Biochemist: The target is a polymerase beta domain protein from an unclassified Parcubacteria bacterium, with this sequence: MEGNMTIAQQLSLDRKMHEAIVIFKRLLRGALHGNLVEIKLFGSRAKGAARADSDFDFLILVKRVTPAVKDQVIDISTRILLDYSLDFTTIIHSEKEYREARKLPTVFSQLVERHSIII

The starting binder is a nanobody, numbered sequentially along its chain: QVQLVESGGGLVQAGGSLRLSCAASGFTSGYVAMAWYRQAPGKEREWVAAIWSKGGSTRYADSVKGRFTISRDNAKNTVYLQMNSLKPEDTAVYYCNVVIRPSPYRLGQYWGQGTQVTVSA

Here is the predicted structure of the unmutated complex.
């Protein structure tokens, strides 16, 4: 806990949004287990430029990307959409793929590197 | 164009049963999940049940677990809500909803017009 600030305090989230992120993280940890490396929030929410109706953009880093992982992430984001009416946009990469991409100035690496928050 | 048509609503006595249907059309690439919501007068719309396209897994709101069953007929692109042991508290307009994936990382929702369910004491 860096300085005891919560993710909600860092991002100025209302209660519904914070609860949704907590549930999202918990569901991903349960479904992906040891395959899950890290979850990063990026885009307008991470930059502090979000409107109230802005989407949440997440990068999900895993050890291995498989069709089952993709299905599980879609199922979880769909559950968040149904329960909270929040659009959690997700992009999945392997940790190795992401590290190699960071060495090159791709559109994706530039979108994530500037302002992302580990959740 | 995505279209959802609900049917099967009506008036029923407490303890009774109804089966709702939702016929869906207009998906070019299929759907992620289909769901039922309900809205009672003066209340916010609430999620009731969902069924996922892959695997057919289901999920229910706590208030309806054990009483309601969501199912599907893929040949007809139709989702059903079997409602048993109905209570006056279940009185609401029931809406069908479909979740689709219009892009690699976005989800979209589409709604039907709703069907009225009234449960008398």

Where do they meet?

Structural biologist: On a target helix bearing Ile74, Thr78, Leu81 and Leu82, plus Asp71, Asp75 and Asp83. Nearby strands and a loop add Asp55, Asp57, Asp87, Thr89 and Ile91. The nanobody uses all three CDRs and framework Tyr37. Every structure and binding effect we discuss is computed, not measured.

Biochemist: Does changing the binder's tryptophan 52 to lysine and glutamine 109 to tyrosine reduce affinity?

Structural biologist: Yes, predicted affinity drops sharply. Trp52 in CDR2 covers the target's Thr78, Arg79 and Leu82, while Gln109 in CDR3 touches Leu81. The mutant has no reliable placement. Losing the broad ring may matter, but either replacement could be responsible.

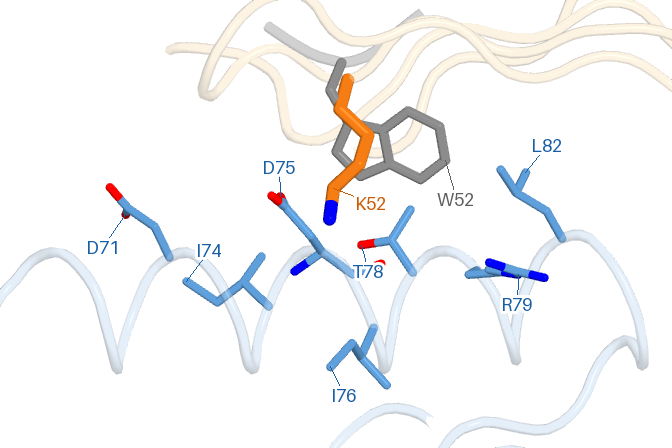
Tryptophan 52 to lysine is overlaid on the earlier pose near Thr78, Arg79 and Leu82, with the old side chain gray, the new one orange and target residues blue. Throughout, dashed lines are the polar contacts of just the one model drawn; the discussion ignores those that don't recur across predictions.

Biochemist: What do valine 99 to leucine and glutamine 109 to phenylalanine do to complex formation?

Structural biologist: It is predicted to be strongly disfavoured, with no trustworthy pose. Val99 in CDR3 nestles against the target's Thr78, Leu81 and Leu82, so larger side chains here and at 109 may crowd the helix.

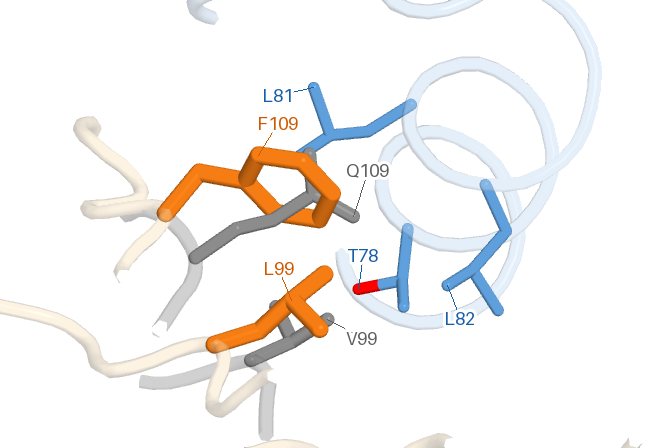
Valine 99 to leucine and glutamine 109 to phenylalanine are shown with the target's Thr78, Leu81 and Leu82.

Biochemist: How does affinity change with tyrosine 105 to arginine and glutamine 109 to arginine?

Structural biologist: Predicted affinity rises, and this becomes the working design. In CDR3, Arg105 keeps tyrosine's contact with the target's Ile91 and adds Thr89. Arg109 still touches Leu81 and hydrogen bonds to the target's Ser85. Positive charge plausibly suits this acidic surface, though the credit can't be divided.

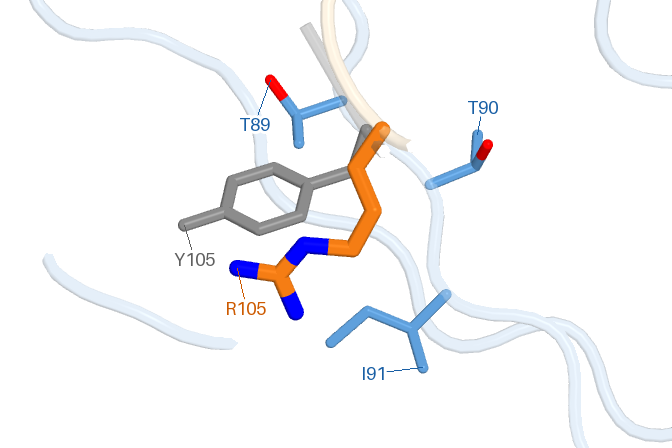
Tyrosine 105 to arginine is shown with the target's Thr89, Thr90 and Ile91.

Biochemist: Does the mutant with arginine 101 to glutamate and arginine 109 to asparagine enhance binding?

Structural biologist: No, modelled binding weakens. Arg101 in CDR3 lies against the target's Ile74, which glutamate only grazes. Asn109 keeps Leu81 but loses the bond to Ser85. Although the binder's Arg105 gains Thr90, trading positive charge for negative probably works poorly among these aspartates.

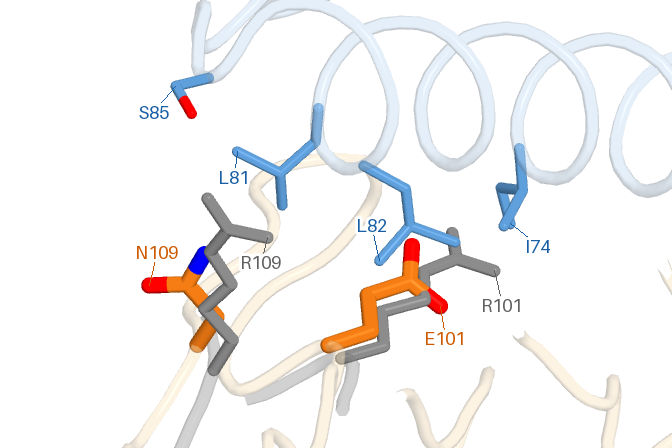
Arginine 101 to glutamate and arginine 109 to asparagine are shown with the target's Ile74, Leu81 and Ser85.

Biochemist: Do valine 99 to isoleucine and leucine 107 to asparagine reduce affinity?

Structural biologist: Yes, the predicted loss is large, and no dependable pose emerges. Leu107 in CDR3 rests on the target's Ser77, Thr78 and Leu81, sharing a patch with the binder's Val99. Asparagine would put a polar group there, and isoleucine extra bulk.

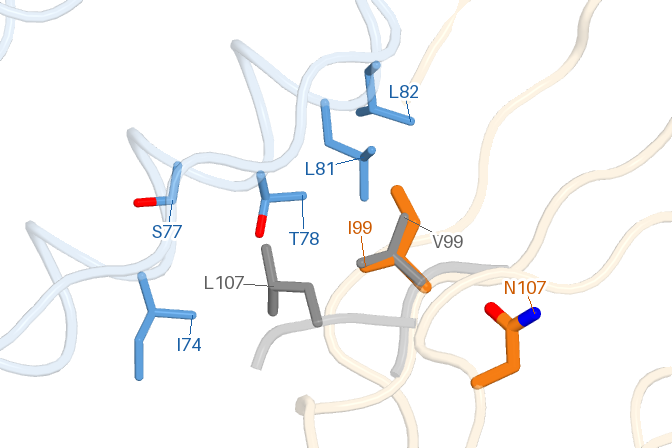
Valine 99 to isoleucine and leucine 107 to asparagine are overlaid on the earlier pose near the target's Ser77, Thr78, Leu81 and Leu82.

Biochemist: Predict the effect of lysine 54 to arginine and asparagine 97 to serine on complex formation.

Structural biologist: It is predicted to be favoured, so both enter the working design. Lys54 in CDR2 forms a salt bridge with the target's Asp71, whereas arginine's broader charged group reaches Asp75 too. The binder's Trp52 swaps its Thr78 contact for a hydrogen bond to the Asp75 backbone. In CDR3, Asn97 only brushes the target's Leu82 and serine makes no lasting contact, so arginine seems the likelier contributor.

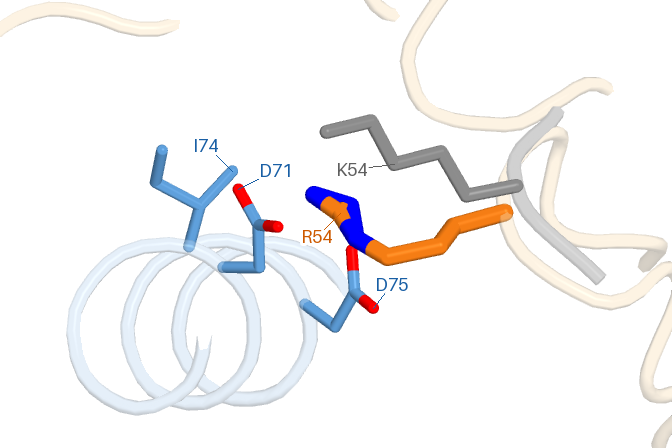
Lysine 54 to arginine is shown with the target's Asp71, Ile74 and Asp75.

Biochemist: Describe the affinity change from arginine 59 to phenylalanine and arginine 109 to isoleucine.

Structural biologist: Predicted affinity falls steeply. Arg59 in CDR2 pairs with the target's Asp83, despite lying against the like-charged Arg79, and phenylalanine holds neither. Ile109 touches Leu81 but loses arginine's hydrogen bonds to that backbone and to Ser85. The binder's Trp52 loses its hydrogen bond too. Relieving the repulsion apparently can't offset these losses.

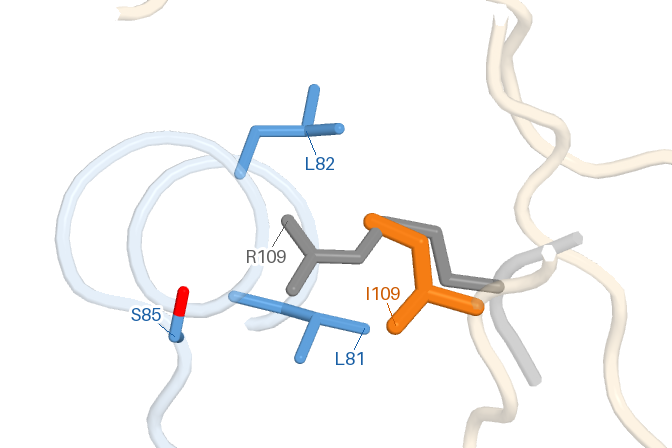
Arginine 109 to isoleucine is shown with the target's Leu81, Leu82 and Ser85.

Biochemist: Do arginine 59 to tryptophan and arginine 106 to serine enhance binding?

Structural biologist: No, computed binding is much weaker. Trp59 leans on the target's Arg79 but cannot pair with Asp83, and Ser106 in CDR3 gives up the salt bridge to Asp55. The binder's Arg105 gains one to Asp57, seemingly too little compensation.

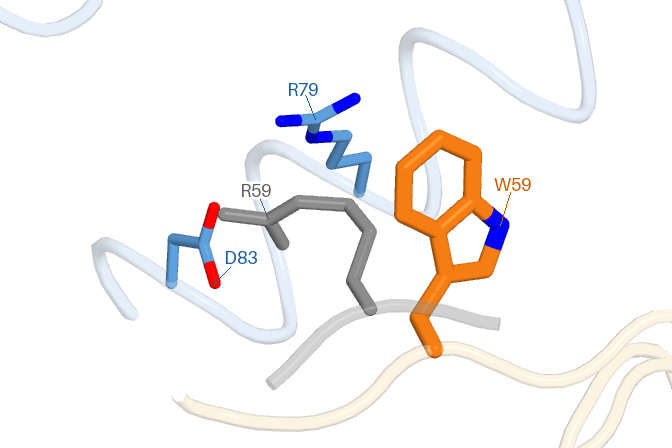
Arginine 59 to tryptophan is shown with the target's Arg79 and Asp83.

Biochemist: Do arginine 54 to glycine and arginine 106 to serine reduce affinity?

Structural biologist: Yes, predicted affinity declines. Neither new residue keeps steady contact, so the salt bridges to the target's Asp71, Asp75 and Asp55 disappear, a likely cause.

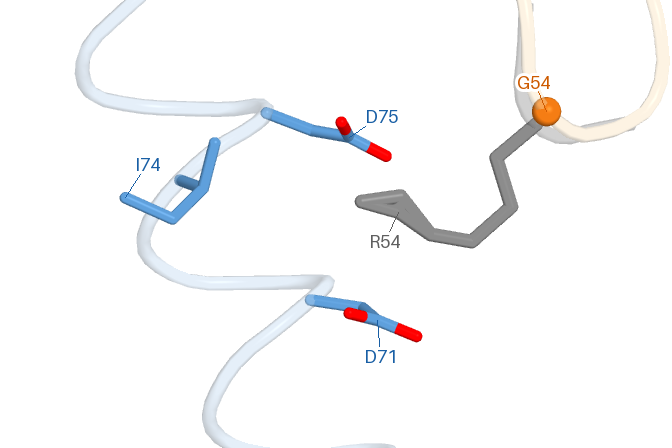
Arginine 54 to glycine is shown with the target's Asp71, Ile74 and Asp75.

Biochemist: What happens to complex formation with arginine 54 to lysine and arginine 106 to glutamine?

Structural biologist: It is predicted to be heavily disfavoured. Lysine keeps the target's Asp71 but misses Asp75, and glutamine lets go of Asp55. The binder's Trp52 also loses its backbone hydrogen bond, which survives in the glycine and serine mutant. That might be why these milder-looking replacements cost more.

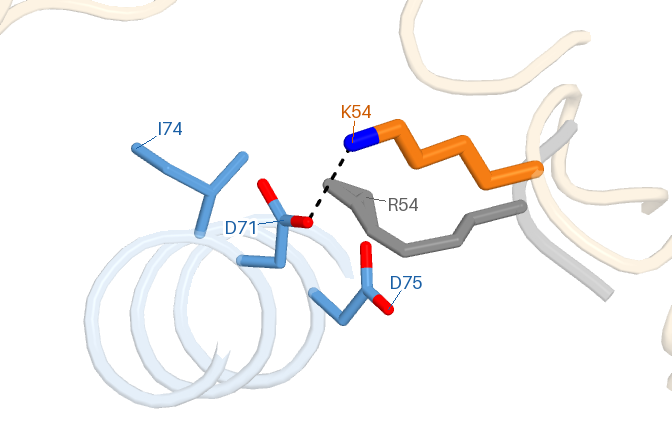
Arginine 54 to lysine is shown with the target's Asp71, Ile74 and Asp75.

Biochemist: How does affinity respond to tryptophan 52 to arginine and arginine 109 to leucine?

Structural biologist: Predicted affinity falls a long way. Arg52 makes a salt bridge with the target's Asp75 but abandons its backbone, Arg79 and Leu82. Leu109 retains only packing against Leu81. Added charge seems a poor substitute for the ring's coverage.

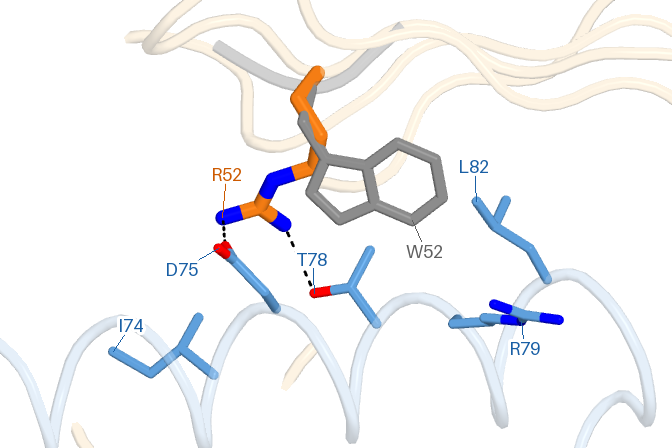
Tryptophan 52 to arginine is shown with the target's Asp75, Arg79 and Leu82.

Biochemist: Do proline 104 to glycine and arginine 109 to glutamine enhance binding?

Structural biologist: Yes, modelled binding improves, making this the working design. Neither proline nor glycine at 104 holds the target, and Gln109 keeps Leu81 while shedding arginine's hydrogen bonds. The gains lie elsewhere in CDR3: Pro102 meets the target's Ile74, Arg105 pairs with Asp57, and Arg101 leaves Ile74 to take over the Asp71 salt bridge from the binder's Arg54. Glycine may let the loop settle differently, though it isn't tried alone.

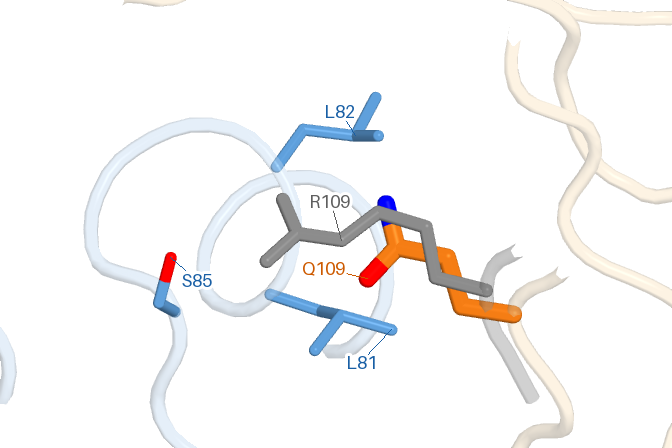
Arginine 109 to glutamine is shown with the target's Leu81, Leu82 and Ser85.

Biochemist: Do valine 32 to proline and arginine 101 to glutamine reduce affinity?

Structural biologist: Yes, greatly in the prediction, which finds no convincing pose. Val32 in CDR1 sits against the target's Ile74 and Thr78. Proline could distort that loop, and glutamine lacks the charge to pair with Asp71.

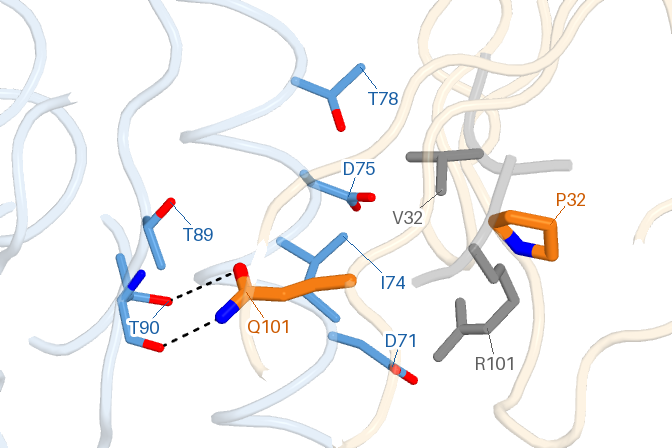
Valine 32 to proline and arginine 101 to glutamine are shown with the target's Asp71, Ile74 and Thr78.

Biochemist: Predict how tryptophan 52 to leucine and arginine 106 to tyrosine affect complex formation.

Structural biologist: It is predicted to be strongly disfavoured, and the placement is uncertain. Leucine is smaller than tryptophan and lacks the ring nitrogen to bond with the target's Asp75 backbone. Tyrosine cannot reproduce arginine's salt bridges, now to both Asp55 and Asp87.

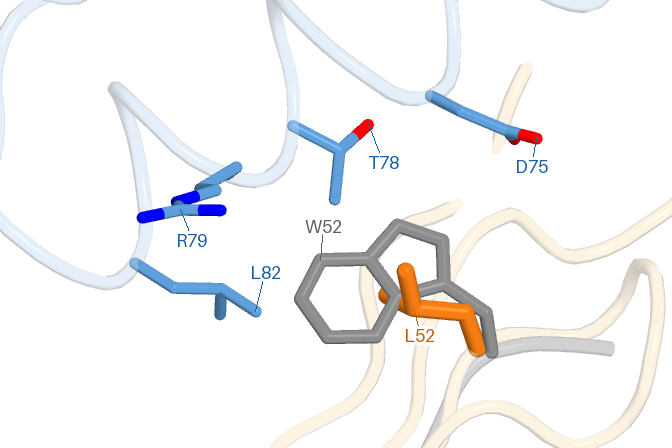
Tryptophan 52 to leucine is overlaid on the earlier pose near the target's Asp75, Arg79 and Leu82.

Biochemist: Describe the affinity change from arginine 54 to tyrosine and arginine 59 to lysine.

Structural biologist: Predicted affinity drops substantially. Tyr54 loses the target's Asp71 and Asp75, and the binder's Trp52 loses its hydrogen bond. Lys59 still pairs with Asp83, but stays near Arg79's charge without packing against it. Keeping that one salt bridge appears insufficient.

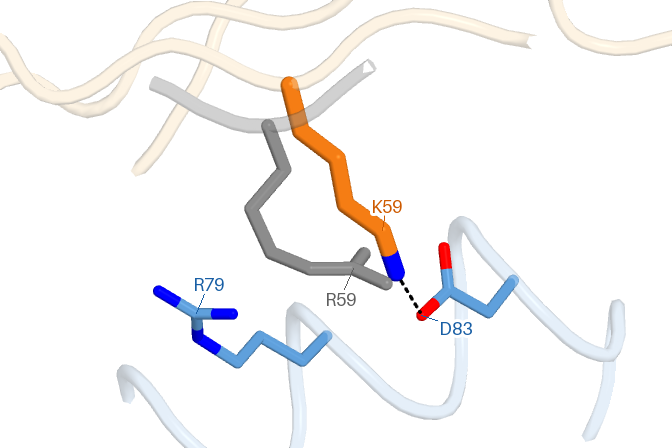
Arginine 59 to lysine is shown with the target's Arg79 and Asp83.

Biochemist: Do arginine 106 to tyrosine and glutamine 109 to leucine enhance binding?

Structural biologist: No, predicted binding weakens. Tyr106 hydrogen bonds to the target's Asp55 and touches Thr89, but forfeits both salt bridges. Leu109 touches Leu81 as glutamine does, and the binder's Pro102 slips off Ile74. Tyr106 allows a pose here, suggesting that Leu52 contributes to the larger loss when those two are combined.

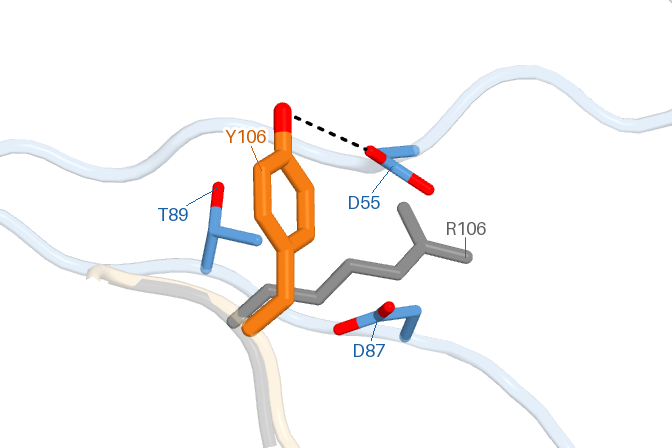
Arginine 106 to tyrosine is shown with the target's Asp55, Asp87 and Thr89.

Biochemist: Which design comes out best?

Structural biologist: The one carrying lysine 54 to arginine, asparagine 97 to serine, proline 104 to glycine and tyrosine 105 to arginine, with Gln109 restored. It is predicted to bind far better than the start, with a confidently modelled interface: QVQLVESGGGLVQAGGSLRLSCAASGFTSGYVAMAWYRQAPGKEREWVAAIWSRGGSTRYADSVKGRFTISRDNAKNTVYLQMNSLKPEDTAVYYCSVVIRPSGRRLGQYWGQGTQVTVSA

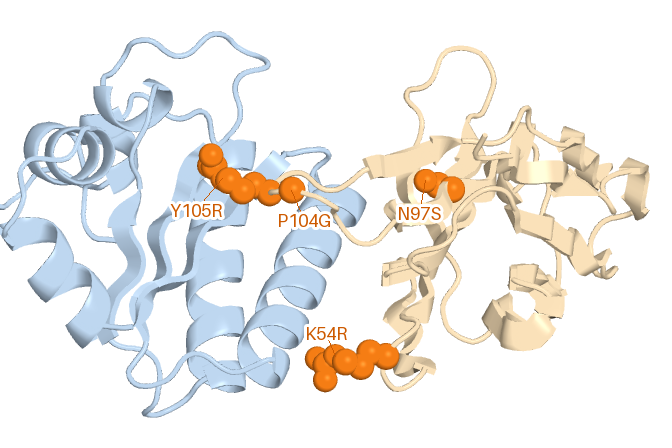
The final complex shows the target in pale blue, the binder in pale orange and side chains differing from the start as orange spheres.

Biochemist: So what does this target want?

Structural biologist: The predictions favour a snug nonpolar core ringed by arginines. The binder's Val32, Tyr37, Trp52, Val99 and Leu107 cover the target helix from Ile74 to Leu82, with Tyr37 and Trp52 also bonding to its backbone. Around them, Arg54 pairs with the target's Asp75, Arg59 with Asp83, Arg101 with Asp71, Arg105 with Asp57, and Arg106 with Asp55 and Asp87. Glycine at 104 and glutamine at 109 accompany the best arrangement.

They argue against replacing Trp52, enlarging Val99, making 107 polar, putting hydrophobic residues at 109, or stripping those positive charges. Since the replacements all come in pairs, each single-position preference remains an inference.